The target is a metallopeptidase domain-containing protein.

Target sequence: MDFPRKLAESDALADVFELVKRAVDAVLGRNRGGLMLALADLGNSPQGFLGAFYPIASNVIVMNKVPLVRIRETNPELYRHYAFYVLLHEYLHALGFVDELACREQARRIAETLFGPEHLVTQVATDFSRFFPSLVFPDAAWQPQELSLEFVPGFDRGSASYFR

Starting binder: LLLEILLDGKIFDVDISPDGDATITQDGVVYAVHLEGGFEFNEENREEVLKLMKKVIQLVLQIVEMEEKEKKKNKKHHHN

In silico complex, binder last:
Amino acid sequence: MDFPRKLAESDALADVFELVKRAVDAVLGRNRGGLMLALADLGNSPQGFLGAFYPIASNVIVMNKVPLVRIRETNPELYRHYAFYVLLHEYLHALGFVDELACREQARRIAETLFGPEHLVTQVATDFSRFFPSLVFPDAAWQPQELSLEFVPGFDRGSASYFR
Amino acid sequence: LLLEILLDGKIFDVDISPDGDATITQDGVVYAVHLEGGFEFNEENREEVLKLMKKVIQLVLQIVEMEEKEKKKNKKHHHN
Repeated sequence: MDFPRKLAESDALADVFELVKRAVDAVLGRNRGGLMLALADLGNSPQGFLGAFYPIASNVIVMNKVPLVRIRETNPELYRHYAFYVLLHEYLHALGFVDELACREQARRIAETLFGPEHLVTQVATDFSRFFPSLVFPDAAWQPQELSLEFVPGFDRGSASYFR
Repeated sequence: LLLEILLDGKIFDVDISPDGDATITQDGVVYAVHLEGGFEFNEENREEVLKLMKKVIQLVLQIVEMEEKEKKKNKKHHHN
């Protein structure tokens, strides 16, 4: 499979996640199903932001909507690379990779193997914090009024229907 | 980082590693969560982490409740 081309063609988070599953299967021979993706407004601040969280043993990955919107507005060329890395990292946790350093190294190895050492996915996976200053916005006072989960349709079940 | 969070009349004890591995305990019930973010979970950021963890706890409880309902639905004689 041509992962760089497939990622460049992806836009919806469900499509990116299907590519994440293929990537992990190709490199590690591991997979699982039954996952859902939910979006929530978790805010941001001058000190940083939460990109996602995963409740262990759950079927739900939660991504923060705020950095996704911000990247689309300010650095849209980075959107799919950000989304791929964040979903890859959470998927590895969902597969049982609990050690954070081992998880980051697996994510880096998968990215390097499939995209090459100079691709933006590999750069993000190698040093995620390098993109941190570019994602921090001066207006950190924004807070969501109501806390809710917005489930992404077709995640992990309708994979064939979400690839173009 | 150790936090005590009062939410809806319940006390949640939170222990977060610098890398974002969190344990949330309430009345003997334990929720383990991986947090992915671009900031450090330490005393310097305590106020921001408190605000964040209140949101995370609320969402975790919603997810747990939803998943428990699905298990009960699937466990009934309805085999699909």

All structures and binding effects here are computed predictions, not experimental findings.

## Trial 1

D19N/E48I/V56S/L59Y is predicted to leave the binder's hold far looser than that of the starting design. Binder Asn19 loses the aspartate's salt bridge to target Arg104, and Ile48 settles against target Ser45. In the binder's helix, Ser56 only grazes target Phe53, which valine covered, while Tyr59 spreads to target Ala40, Asp41 and Leu42. Binder Lys55 and Ile63 lose target Leu147 and Leu149, respectively, so I suspect the helix's hydrophobic fit suffers.

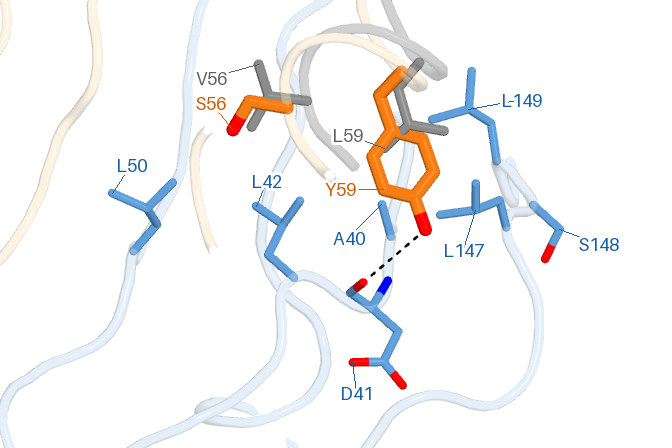
L59Y and V56S near target Leu42, Leu50, Leu147 and Leu149, with old side chains gray, new ones orange and target residues blue. Each close-up shows one of several predicted models, with close polar atoms joined by dashes; the description keeps to bonds found in a majority of the models.

## Trial 2

With V33M/G37I/E67S, the binder may well bind less avidly, going by the prediction. On the binder's strand, Met33 gives up valine's contact with target Phe53, and Ile37 adds bulk without real packing. Binder Ser67 loses glutamate's hydrogen bonds to target Ser58 and the Asn59 backbone. Any of these could contribute.

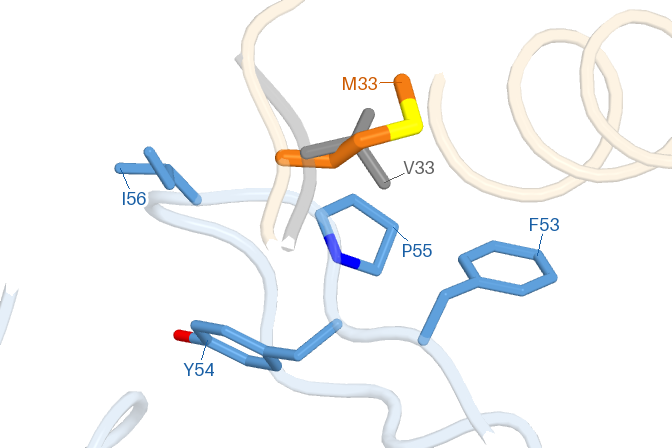
V33M beside target Phe53, Tyr54, Pro55 and Ile56.

## Trial 3

The way I see it, E36Q/K55L/E67D is a predicted non-event for binding. Binder Gln36 keeps the backbone pairing with target Gly51 and Ala52, adds contact with Val86 and removes a negative charge near Glu100. Binder Leu55 adds target Trp142 to the lysine's partners, but binder Asp67 loses hold of the target. Gains and losses may cancel.

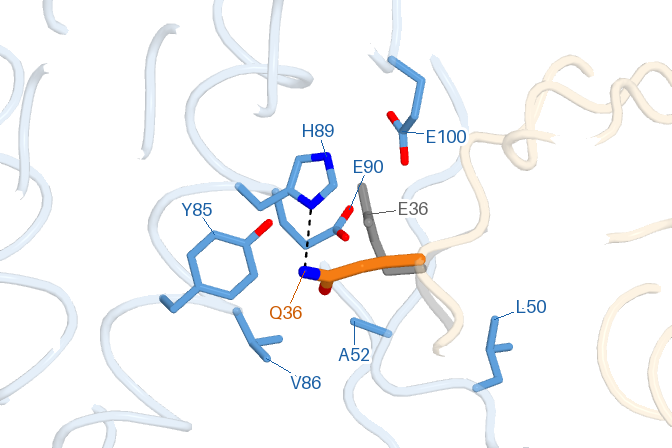
E36Q among target Ala52, Val86, His89 and Glu100.

## Trial 4

There is reason to expect that E67D alone makes binding weaker. Aspartate keeps the charge but is one carbon shorter, apparently too short to reach target Ser58 and the Asn59 backbone from the binder's helix. This suggests that E36Q, K55L or both made up for it in trial 3.

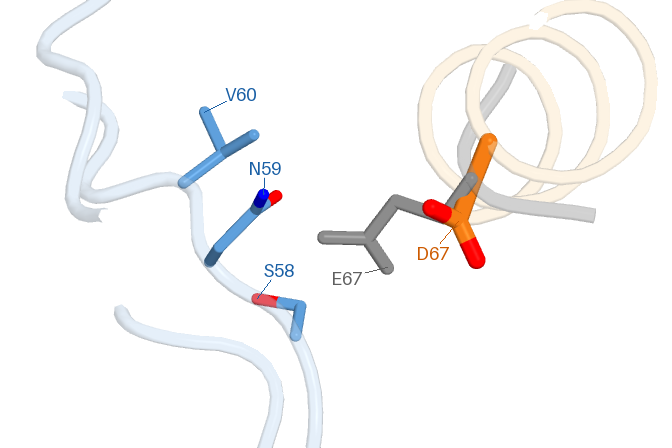
E67D next to target Ser58, Asn59 and Val60.

## Trial 5

H34Y/G38L/F39D/K55A against the best design so far comes out as a tie in predicted binding. Binder Tyr34 keeps histidine's partners and adds packing against target Tyr54. In the binder's loop, Leu38 loses glycine's backbone hydrogen bond to target Phe49, and Asp39 makes no lasting contact. Binder Ala55 keeps target Leu147 but drops Leu42. Tyrosine might offset the losses, but it isn't tried alone.

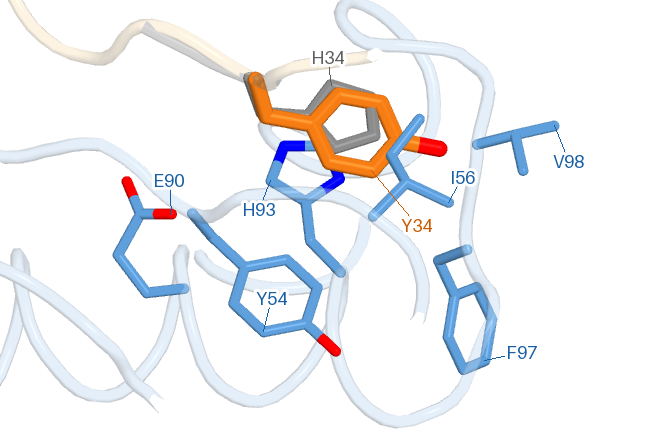
H34Y among target Tyr54, Ile56, His93 and Val98.

## Trial 6

With V33S/G37T/K55T present, the binder's hold is expected to loosen. Binder Thr37 gains target Phe49, but Ser33 leaves target Phe53, and Thr55 only brushes target Leu42 and Leu147. Binder Ala32 also loses its backbone pairing with target Ile56. Small polar side chains seem poor replacements on these greasy surfaces.

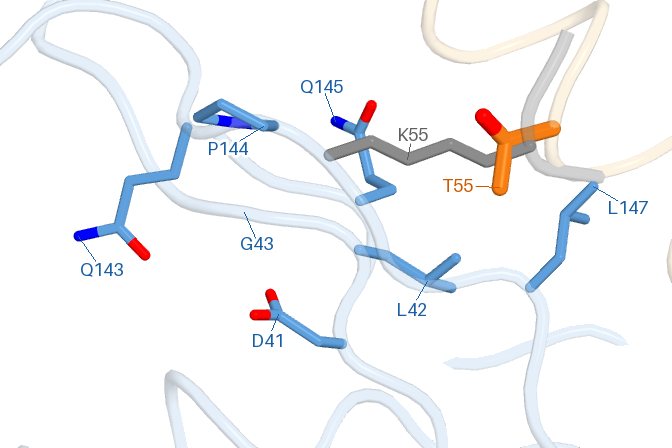
K55T near target Leu42, Gln145 and Leu147.

## Trial 7

A32K/F39L/N80H leaves the predicted hold tighter than that of the best design so far, and all three swaps carry forward. Binder Lys32 meets target Ile56 as alanine did, and binder His80 stays off the interface. Binder Leu39 lies against target Gln47 and Gly48 and gains a backbone hydrogen bond to Phe49. That better-seated loop is my guess at the cause, though no swap is isolated.

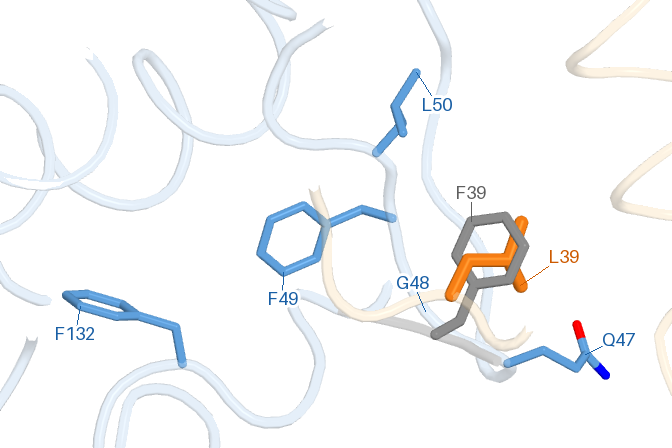
F39L beside target Gln47, Gly48 and Phe49.

## Trial 8

With V56I, the binder may well bind just as before, according to the prediction. Isoleucine in the binder's helix rests on target Phe53 as valine does, and its extra carbon finds no new partner. Val56 stays.

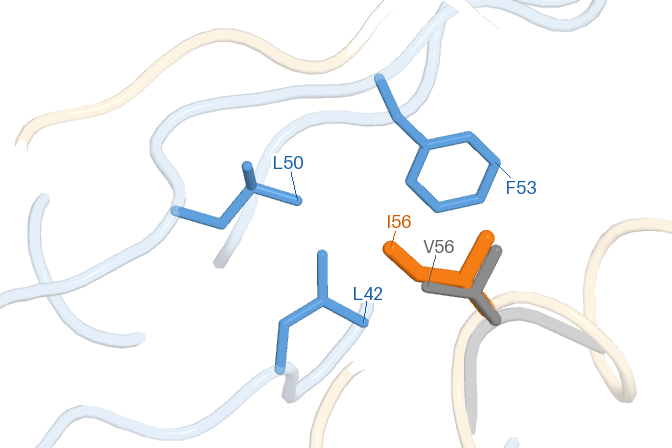
V56I near target Leu42, Leu50 and Phe53.

## Trial 9

As I read it, G38T is a predicted gain for binding, and it carries forward. Glycine in this binder loop offers only a backbone hydrogen bond to target Phe49. Threonine keeps it, adds hydrogen bonds to the backbone of target Phe49 and Pro133, and nestles against Phe128 and Ser129. A compact side chain with both a hydroxyl and a methyl seems to suit this spot, where leucine made little contact in trial 5.

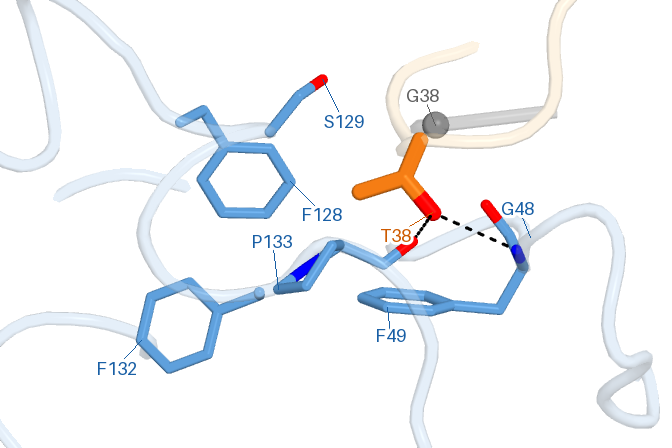
G38T among target Phe49, Phe128, Ser129 and Pro133.

## Trial 10

D21A can be expected to make binding neither stronger nor weaker. Binder Asp21 sits close to target Glu100, and alanine removes that like-charge pairing. However, binder Asp19 loses its salt bridge to target Arg104, which may cancel any relief.

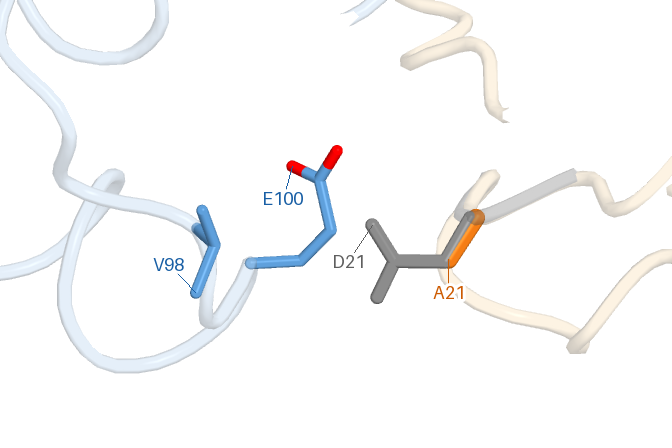
D21A near target Val98 and Glu100.

## Trial 11

D21G versus the best design so far is another tie in computed binding. Binder Gly21 has no lasting target contact, and the salt bridge from binder Asp19 goes again. Removing this negative charge is apparently not enough by itself.

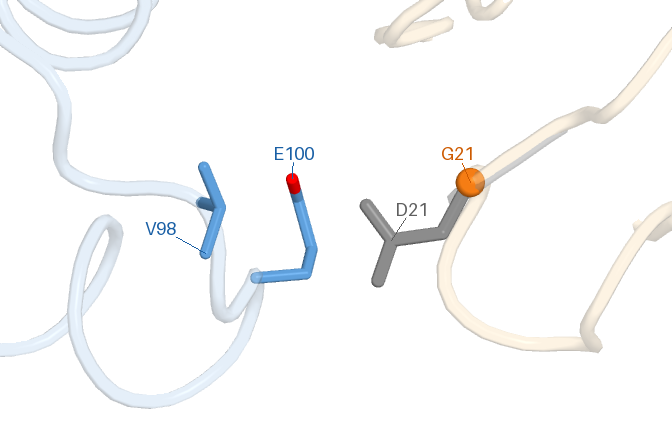
D21G near target Val98 and Glu100.

## Trial 12

Provided D21L/E36M/E40P/L50I is present, the hold is predicted to tighten, so all four swaps carry forward. Binder Met36 keeps the backbone pairing and replaces a negative charge near target Glu100 with a flexible, nonpolar chain against target Tyr85, Val86, His89 and Phe128. Binder Leu21 and Pro40 only skim the target, and binder Ile50 stays clear. Methionine is the likeliest contributor, although it isn't tried alone. The gain comes despite binder Asp19 losing its salt bridge.

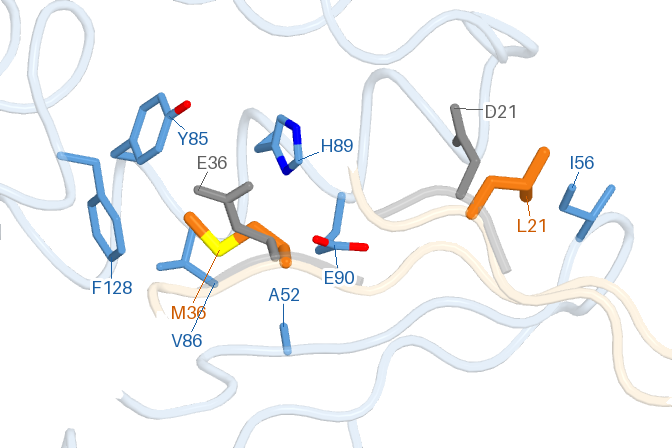
E36M and D21L with target Ile56, Tyr85, Val86, His89 and Phe128.

## Trial 13

L21M/L39F/E70I/K73P leaves the modelled hold as it is in the best design so far. Binder Met21 reaches target Ile56 more fully, Phe39 gives up target Gln47, and binder positions 70 and 73 remain off the interface. Phenylalanine now keeps the backbone bond to target Phe49, so that bond doesn't require leucine.

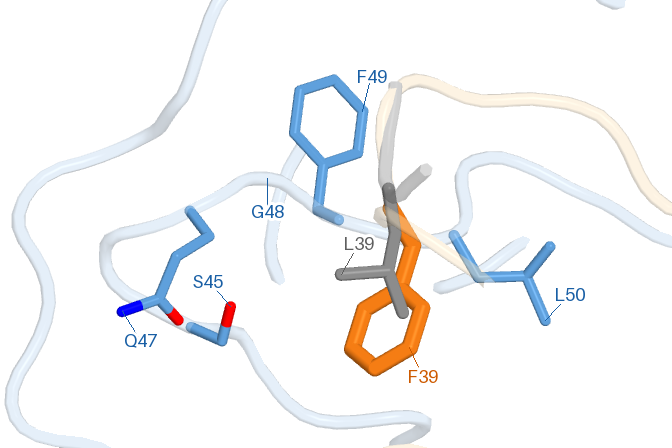
L39F beside target Gln47, Gly48 and Phe49.

## Trial 14

With K55Y/I63E/K73M/H77N, the prediction is that the binder may well bind less avidly. Binder Tyr55 touches target Pro144 but loses Leu42 and the salt bridge that lysine now makes with Asp41. Binder Glu63 hydrogen-bonds to target Ser58 but abandons Leu149, while binder Glu67 loses Ser58. Binder positions 73 and 77 make no steady contact. A charge in place of isoleucine plausibly disturbs the helix's fit, though Tyr55 may share the blame.

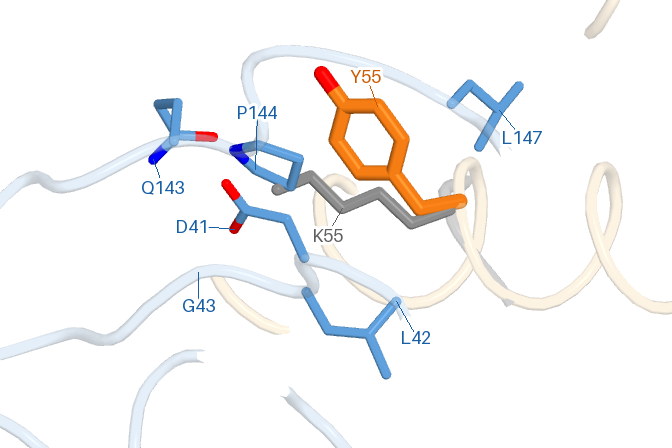
K55Y near target Asp41, Leu42, Pro144 and Leu147.

## Trial 15

To my eye, K32M/V33A/L52F/V60Y is a wash for predicted binding. Binder Met32 keeps lysine's contacts, while Ala33 largely withdraws from target Phe53 and Pro55. Binder Phe52 extends beyond target Leu50 to the loop from Leu42 to Ser45, and binder Tyr60 trades target Phe53 for Pro55. The wider coverage may just repay what is lost around Phe53.

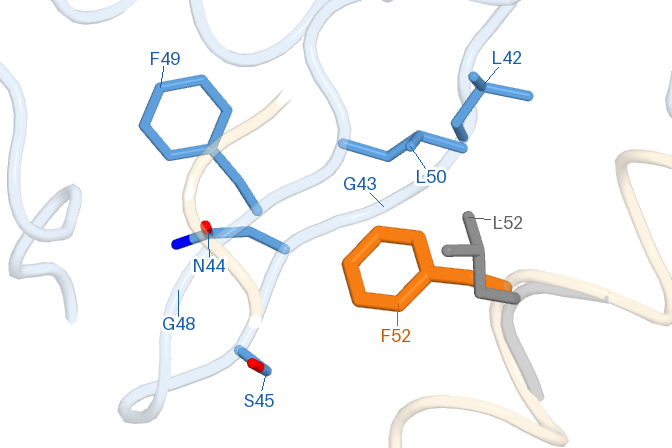
L52F among target Leu42, Ser45, Phe49 and Leu50.

## Trial 16

There is reason to expect weaker binding from V33Y. Binder Val33 touches both target Phe53 and Pro55, whereas tyrosine keeps only Pro55, and binder His34 loses its packing against target Tyr54. The large ring probably fits poorly where the strands pair.

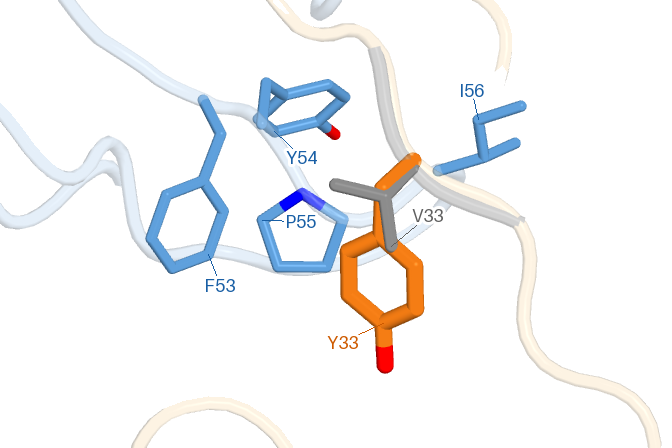
V33Y beside target Phe53, Tyr54, Pro55 and Ile56.

## What this target wants

The best design overall comes from trial 12 and carries D21L/A32K/E36M/G38T/F39L/E40P/L50I/N80H. It is predicted to bind far better than the start, with a confidently modelled interface.

Final binder: LLLEILLDGKIFDVDISPDGLATITQDGVVYKVHLMGTLPFNEENREEVIKLMKKVIQLVLQIVEMEEKEKKKNKKHHHH

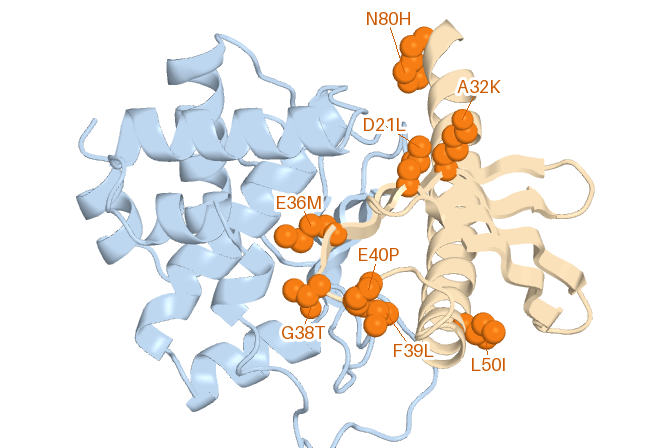
The final complex, with the target pale blue, the binder pale orange and side chains that differ from the start as orange spheres.

The predictions favor a binder whose strand and following loop pair, through the backbone at positions 32, 34, 36, 38 and 39, with the target stretch from Phe49 to Ile56. Along that edge they favor compact valine at 33, a ring at 34 and threonine at 38, the clearest single gain. Methionine at 36 and leucine or phenylalanine at 39 also fit, on evidence from combined swaps.

On the binder's helix, they favor keeping nonpolar side chains at 52, 56, 59, 60 and 63 against target Leu50, Phe53, Val60, Leu147 and Leu149. Lys55 pairs with target Asp41, though leucine and alanine there appear in tied variants. Position 67 seems to need glutamate's reach to target Ser58 and Asn59.

The swaps to avoid most clearly are tyrosine at binder position 33 and aspartate at 67. Polar replacements at 56 or 63 and tyrosine at 59 are also suspect, but appear only alongside other swaps.